# A helical minibinder against an ArsR/SmtB family metalloregulator

The surface covered by this binder was a largely helical, hydrophobic patch with a polar rim, on a bacterial transcription factor of the ArsR/SmtB metalloregulator family. The starting design, 85 residues long, laid two helices across it.

Target sequence: MEDSTGIDAAAMVAHRGEASGLLKTLANEKRLVICCLLLGGDHTVAELNGALDLSQSALSQHLAVLREADVVRCHRVGQHVRYTLASGPALAVIRALHASFCSP

Starting binder: SSDSDSSTSSDERKKRLKRALKAGLLEYFAARMARSGGDPDSPEEREIFLALQEEDLEDVAQSFASDDDDDDDDDDDDDARRRRG

The two are predicted to dock like this:
Amino acid sequence: MEDSTGIDAAAMVAHRGEASGLLKTLANEKRLVICCLLLGGDHTVAELNGALDLSQSALSQHLAVLREADVVRCHRVGQHVRYTLASGPALAVIRALHASFCSP
Amino acid sequence: SSDSDSSTSSDERKKRLKRALKAGLLEYFAARMARSGGDPDSPEEREIFLALQEEDLEDVAQSFASDDDDDDDDDDDDDARRRRG
Repeated sequence: MEDSTGIDAAAMVAHRGEASGLLKTLANEKRLVICCLLLGGDHTVAELNGALDLSQSALSQHLAVLREADVVRCHRVGQHVRYTLASGPALAVIRALHASFCSP
Repeated sequence: SSDSDSSTSSDERKKRLKRALKAGLLEYFAARMARSGGDPDSPEEREIFLALQEEDLEDVAQSFASDDDDDDDDDDDDDARRRRG
């Protein structure tokens, strides 16, 4: 079944799945705070851990969830791994949440 | 933890949050459609996209409006299967 309107139903379902996953990924206050901190710049794992007062295990799990959803990326700067927000459409959603929830 | 008064404030916070998320999701949609050759200005496609997200939008907004599910105990919940003690 071919769609000639310029929208593919399978593509719309895929966009829905990505957006749904993003929303669920951000529907956790600890992960949202991580994203809000990263809006201000990249951070090491130690800096995130200190700012969030989380166990290392909990932080590691939240970061893994964020990485799997392509919300964050990590890179090396010297001897440390630093996290940043992934560049892409998800930033619009994160900024909207930040303005409503994390901003003073 | 206080009383019933927070439910009205929670409704306003939830409403604001849903509005912000919808705005962010529309920007998300426009960027995706522009890259895949769709029409980012199609009001029908935008409404379909938002309708498909409505349940997730509600869940996200409800989660933050209630403000209940954020503790160190949540750590235990995520690790319950692999944690031995």

The patch joined two stretches of the target, roughly Met12 to Leu32 and Pro89 to Phe101. All structures and changes in binding described here were computed rather than measured. Each round mutated the template, the best binder found up to that point, and was judged against it.

## 1. Asp70Glu and Asp78Thr

With Asp70Glu and Asp78Thr, binding to the target was predicted to persist essentially unchanged. Both positions lay in the binder's acidic tail, and neither held a steady contact before or after mutation. The starting design remained the template.

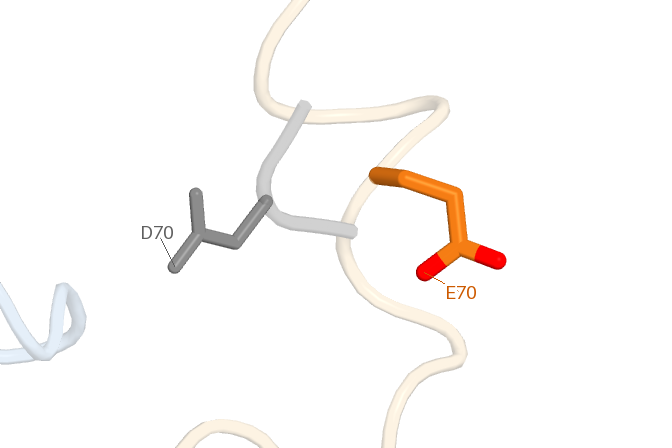
Asp70Glu, with the old binder overlaid on the new pose: old side chains are gray, new ones orange and target residues blue, though none is near enough to appear here. Each close-up shows one of several predicted models, with close polar atoms joined by dashes; only those that persist from model to model count as bonds in the text.

## 2. Asp70Pro and Asp71His

The modelled complex of the Asp70Pro, Asp71His variant was about as tight as the template's. Binder Asp71 had only grazed target Lys30, and neither new residue found a lasting partner. The pair was not kept.

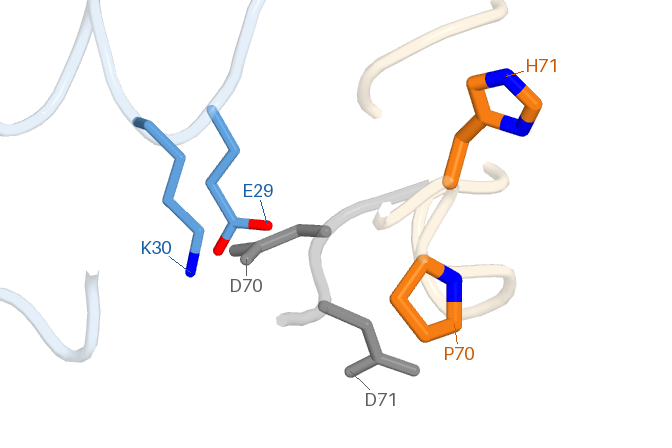
Asp70Pro and Asp71His near target Glu29 and Lys30.

## 3. Leu17Phe and Asp67Gln

Leu17Phe and Asp67Gln were expected to raise affinity. In the first helix, Leu17 had touched only target Leu97, whereas the larger phenylalanine also reached Ala27 and Phe101. In the second, Asp67 had sat near the like charge of target Glu29; neutral glutamine hydrogen-bonded to target Asn28 and the backbone of Ala27.

Fuller packing and relief of repulsion could both have helped, despite some contacts lost elsewhere. This variant became the template.

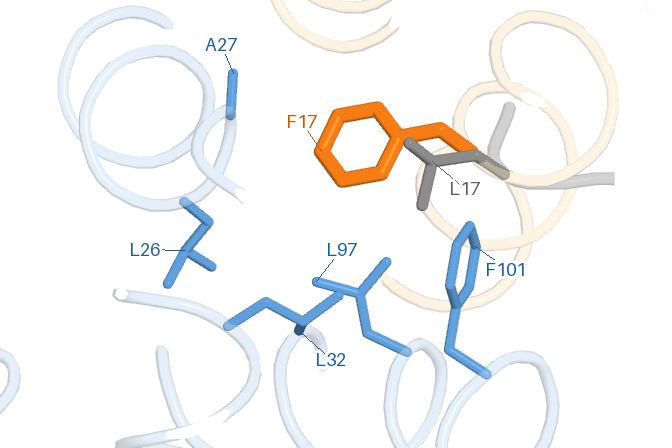
Leu17Phe among target Leu26, Ala27, Leu32, Leu97 and Phe101, with the old binder overlaid on the new pose.

## 4. Tyr28Glu and Leu57Phe

For the Tyr28Glu, Leu57Phe variant, predicted binding deteriorated sharply, and no reliable pose emerged. Binder Tyr28 had hydrogen-bonded to target Glu18 and rested against Ala19, Leu22, Pro89 and Val93, while binder Leu57 had met target Leu23. A carboxylate probably suited the tyrosine's nonpolar surroundings poorly, although crowding at position 57 may have contributed. Both mutations were discarded.

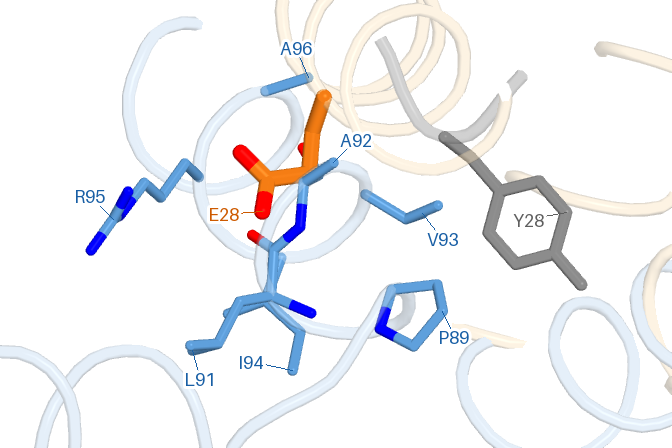
Tyr28Glu, laid onto the earlier pose, near target Pro89, Ala92, Val93 and Ala96.

## 5. Arg13Asn and Tyr28Ile

The Arg13Asn, Tyr28Ile variant was predicted to bind far less tightly than the template, which was retained. Its placement was uncertain. Asparagine lacked the charge for binder Arg13's salt bridge to target Glu29, and isoleucine lacked tyrosine's ring and hydroxyl. Hydrophobicity alone may not have sufficed at position 28, but the two effects could not be separated.

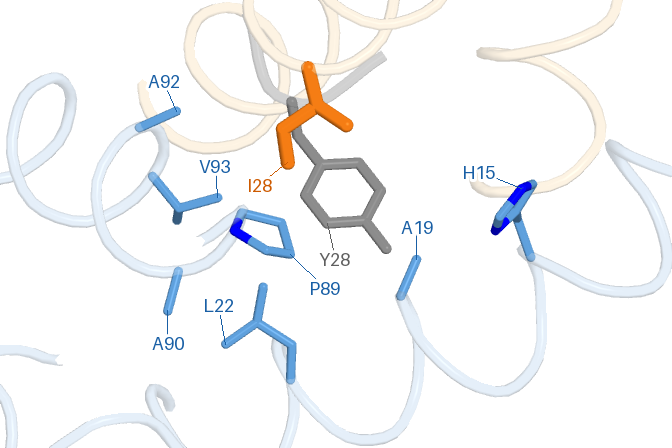
Tyr28Ile among target Ala19, Leu22, Pro89 and Val93.

## 6. Phe17Ser and Arg32Lys

Phe17Ser and Arg32Lys were expected to lower affinity greatly, and the binder could not be placed with confidence. Serine was presumably too small and polar to replace the ring against target Ala27, Leu97 and Phe101. Lysine preserved the charge of binder Arg32, which had paired with target Glu18 and leaned on His15 and Pro89. Neither was carried forward.

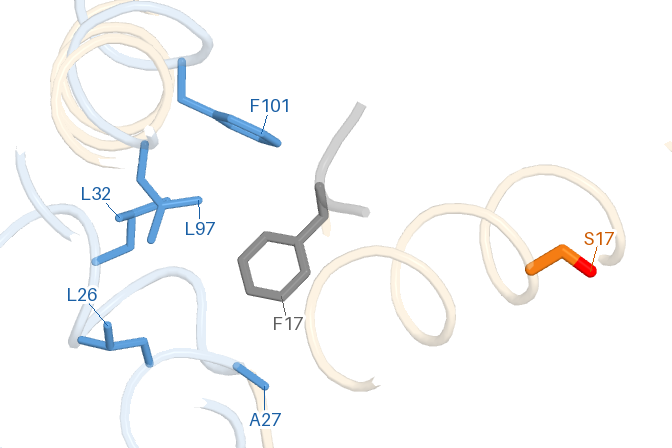
Phe17Ser, laid onto the earlier pose, beside target Ala27, Leu97 and Phe101.

## 7. Phe17Ile and Asp74Asn

With Phe17Ile and Asp74Asn, predicted binding weakened, so the template stood. Isoleucine touched target Phe101 but no longer Ala27 or Leu97, and binder Arg13 lost its salt bridge. Since tail position 74 had no steady partner in either form, the shorter, branched side chain at 17 was the likelier cause.

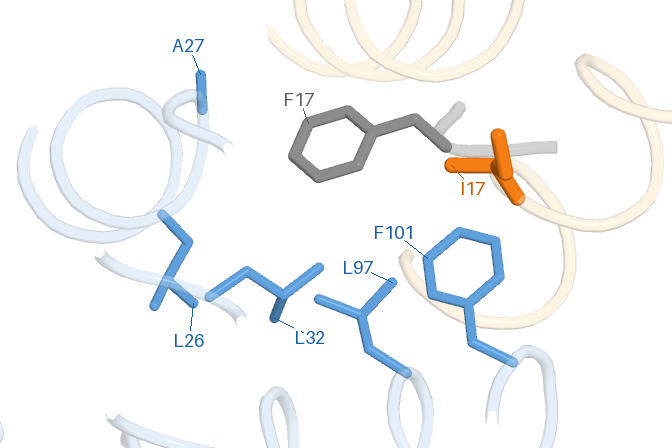
Phe17Ile beside target Ala27, Leu97 and Phe101.

## 8. Asp73Glu and Asp74Ala

The Asp73Glu, Asp74Ala complex was modelled as roughly equal in strength to the template's. Neither aspartate had engaged the target steadily; Glu73 merely brushed target Leu54, and Ala74 remained free. These tail mutations were not adopted.

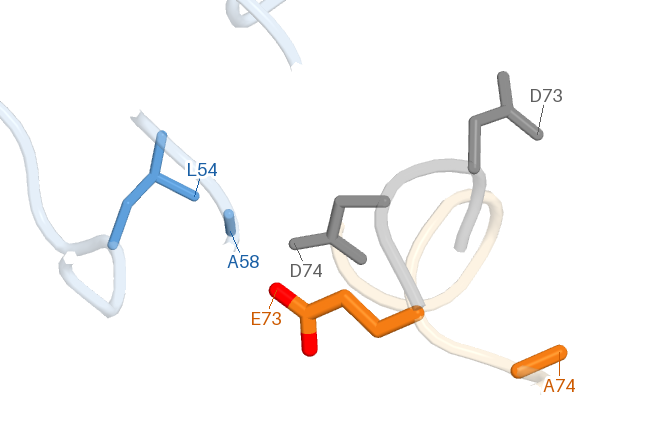
Asp73Glu and Asp74Ala near target Leu54 and Ala58, with the old binder overlaid on the new pose.

## 9. Leu21Trp and Phe64Val

Leu21Trp and Phe64Val were expected to reduce affinity severely, and yielded no dependable pose. Binder Leu21 had fitted against target Leu23 and Leu97, where tryptophan may have been too bulky. Binder Phe64 had spanned target Ala27, Asn28, Glu29, Leu32 and Phe101, probably more than valine could cover. The pair was set aside.

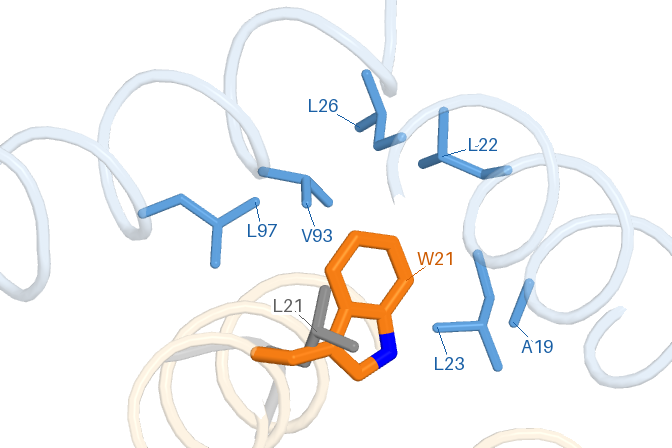
Leu21Trp among target Leu22, Leu23, Leu26, Val93 and Leu97.

## 10. Arg32Leu and Ser63Glu

For the Arg32Leu, Ser63Glu variant, binding probably improved in the prediction. Leucine gave up the salt bridge to target Glu18 but kept the packing on His15 and Pro89, and binder Tyr28 gained target Ala90. Position 63 made no steady contact either way.

An exposed salt bridge often yields little once the cost of displacing water is paid, so nonpolar packing may have served better here, although leucine was not tested alone. Both mutations entered the template.

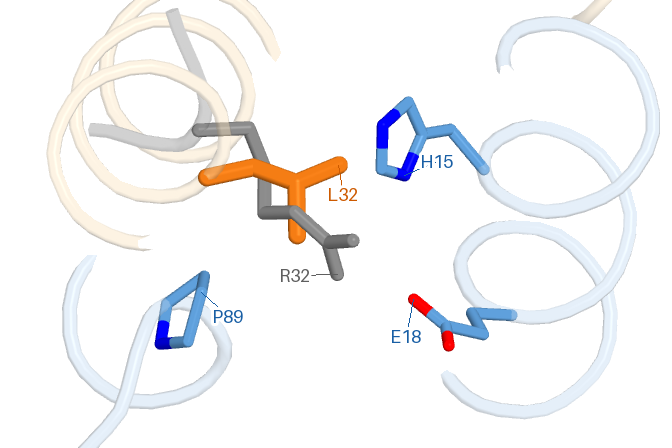
Arg32Leu beside target His15, Glu18 and Pro89.

## 11. Phe17Met and Asp56Glu

The Phe17Met, Asp56Glu variant was predicted to bind about as tightly as the template, which stayed in place. Methionine, long and flexible, reached target Ala27, Leu97 and Phe101 just as the ring had, suggesting that reach mattered more than aromaticity. In the second helix, Glu56 exchanged aspartate's hydrogen bond to target Ser20 for packing there and a salt bridge to Lys24, while binder Gln67 lost hydrogen bonds to the target backbone.

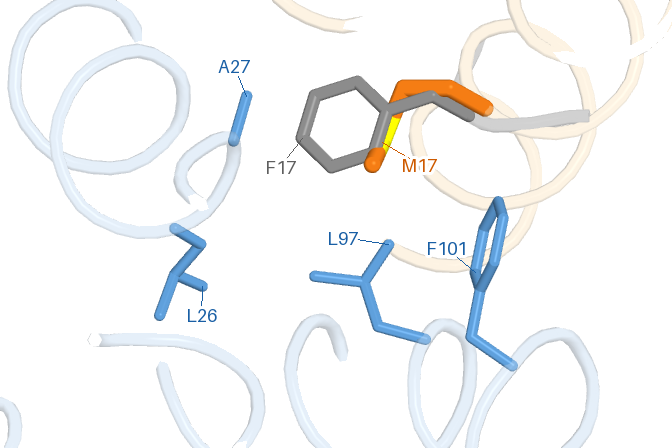
Phe17Met beside target Leu26, Ala27, Leu97 and Phe101.

## 12. Asp5Leu and Gln53Leu

Asp5Leu and Gln53Leu were expected to raise affinity substantially. In the second helix, Gln53 had rested only on target Arg16; leucine extended that contact to Ala19 and Ser20. Elsewhere, binder Arg16 gained a hydrogen bond to target Ser100, and binder Phe29 met target Met12.

Position 5 stayed clear of the target, so the likelier explanation was a nonpolar side chain at 53 settling over the small residues of the target helix. The variant became the template.

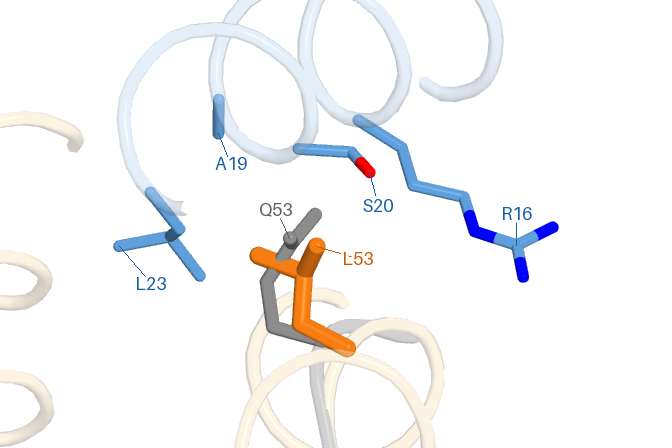
Gln53Leu against target Arg16, Ala19, Ser20 and Leu23.

## 13. Ala20Ile and Val60Gln

With Ala20Ile and Val60Gln, predicted binding declined. Isoleucine added target Ala96, Ser100 and Phe101 to alanine's contact with Leu97, but binder Arg16 lost a hydrogen bond to target Ser100. Glutamine kept valine's neighbours, target Leu23, Lys24 and Ala27. Crowding at 20 or a partly buried amide at 60 could have outweighed the added packing. Neither was kept.

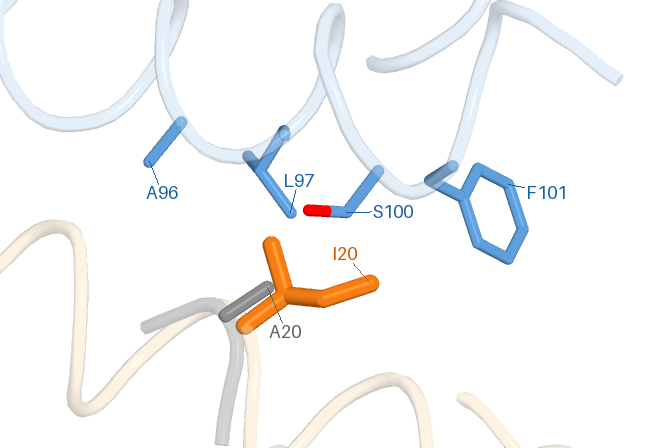
Ala20Ile against target Ala96, Leu97, Ser100 and Phe101.

## 14. Ser36Glu and Leu52Met

The Ser36Glu, Leu52Met complex was computed to be about as tight as the template's. Glu36 reached target His15, which serine had not, while binder Met33 lost that contact. Met52 retained leucine's packing on target Met12 and Arg16, adding Val13 and a backbone hydrogen bond to Arg16. The contacts did not explain why these additions brought no gain, and the template was unchanged.

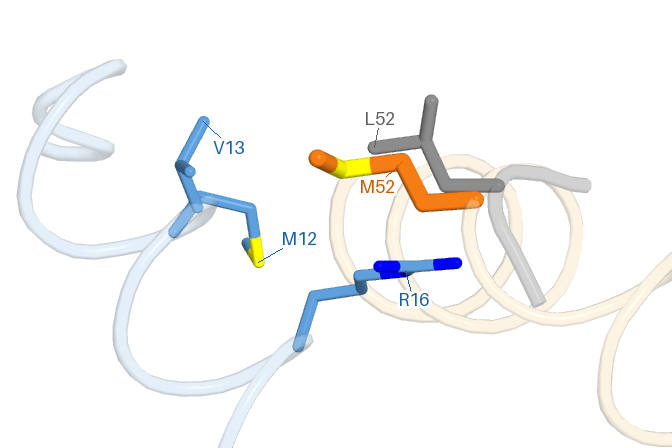
Leu52Met beside target Met12, Val13 and Arg16.

## 15. Asp59Ala and Val60Ala

Asp59Ala and Val60Ala were expected to leave affinity largely intact. Position 59 had no steady partner before or after. Ala60 still touched target Leu23 but released Lys24 and Ala27, suggesting that valine's extra contacts were dispensable. The pair was not carried forward.

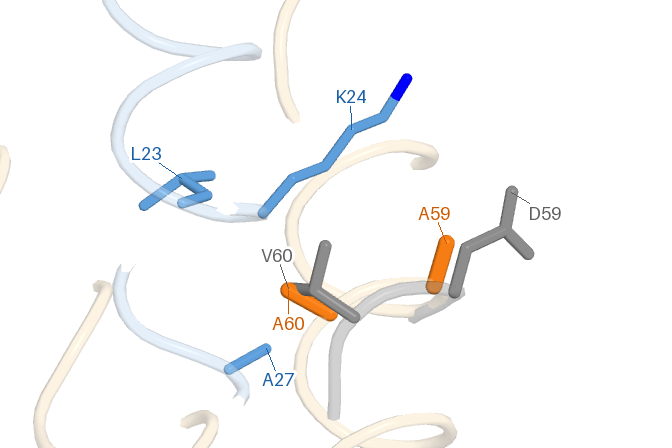
Asp59Ala and Val60Ala near target Leu23, Lys24 and Ala27.

## 16. Glu45Gln and Phe64Met

For the Glu45Gln, Phe64Met variant, predicted binding deteriorated. Binder position 45 shifted from target Met12 to Ile7. Met64 held target Ala27 and Asn28 but lost Glu29, Leu32 and Phe101. Together with round 9, this suggested that the site needed a broad ring, though neither round isolated it. The template was retained.

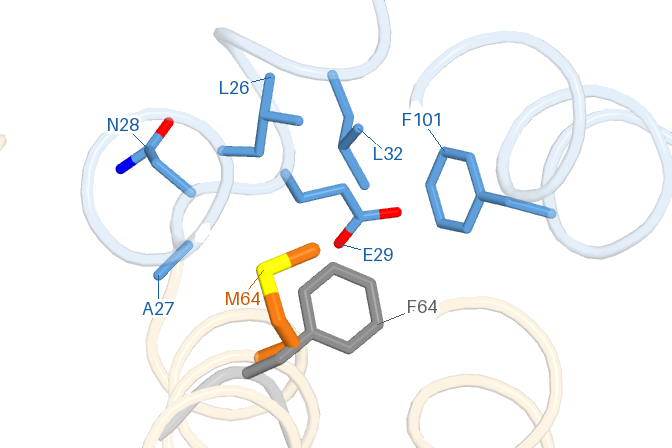
Phe64Met among target Ala27, Asn28, Glu29, Leu32 and Phe101.

## 17. Phe17Leu and Phe29Gln

The Phe17Leu, Phe29Gln variant was predicted to bind much less tightly than the template. Leucine reached only target Leu97, and Gln29 scarcely met target Met12, on which phenylalanine had rested. Binder Arg16 also lost its hold on target Ser100 and Phe101. Thinner packing at both ends of the patch plausibly accounted for the decline, and both mutations were dropped.

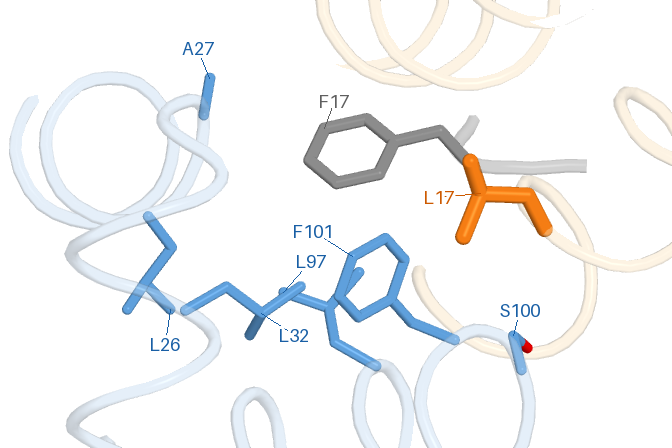
Phe17Leu beside target Ala27, Leu97, Ser100 and Phe101.

## What the predictions favored

The best design was the template from round 12, carrying Asp5Leu, Leu17Phe, Arg32Leu, Gln53Leu, Ser63Glu and Asp67Gln. Its interface was modelled with confidence, and its predicted binding far exceeded that of the starting design.

Final binder: SSDSLSSTSSDERKKRFKRALKAGLLEYFAALMARSGGDPDSPEEREIFLALLEEDLEDVAQEFASQDDDDDDDDDDDDARRRRG

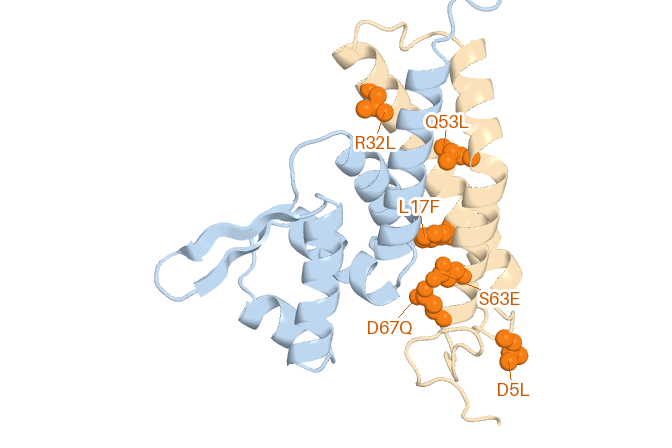
The final complex, with the target pale blue, the binder pale orange and side chains that differ from the start shown as orange spheres.

Because mutations came in pairs, individual preferences remained inferences. The predictions favored a long hydrophobic side chain at binder position 17, phenylalanine or methionine, spanning target Ala27, Leu97 and Phe101. They favored keeping binder Tyr28 against target Leu22, Pro89 and Val93, binder Phe64 across the target's Ala27–Asn28 loop, and binder Leu21 and Phe29 on target Leu23 and Met12, respectively. Leucine suited position 53, over target Ala19 and Ser20, and position 32, beside target His15 and Pro89. At the rim, neutral Gln67 near target Glu29 and hydrogen bonds from binder Arg16 to target Ser100 accompanied the best design.

The predictions argued against shorter or polar residues at 17, replacing the rings at 28, 29 and 64, added bulk at 20 or 21, and an acid at 67. Mutations confined to the acidic tail made little difference. Above all, the models favored nonpolar side chains sized to fit the patch, bordered by compatible polar groups.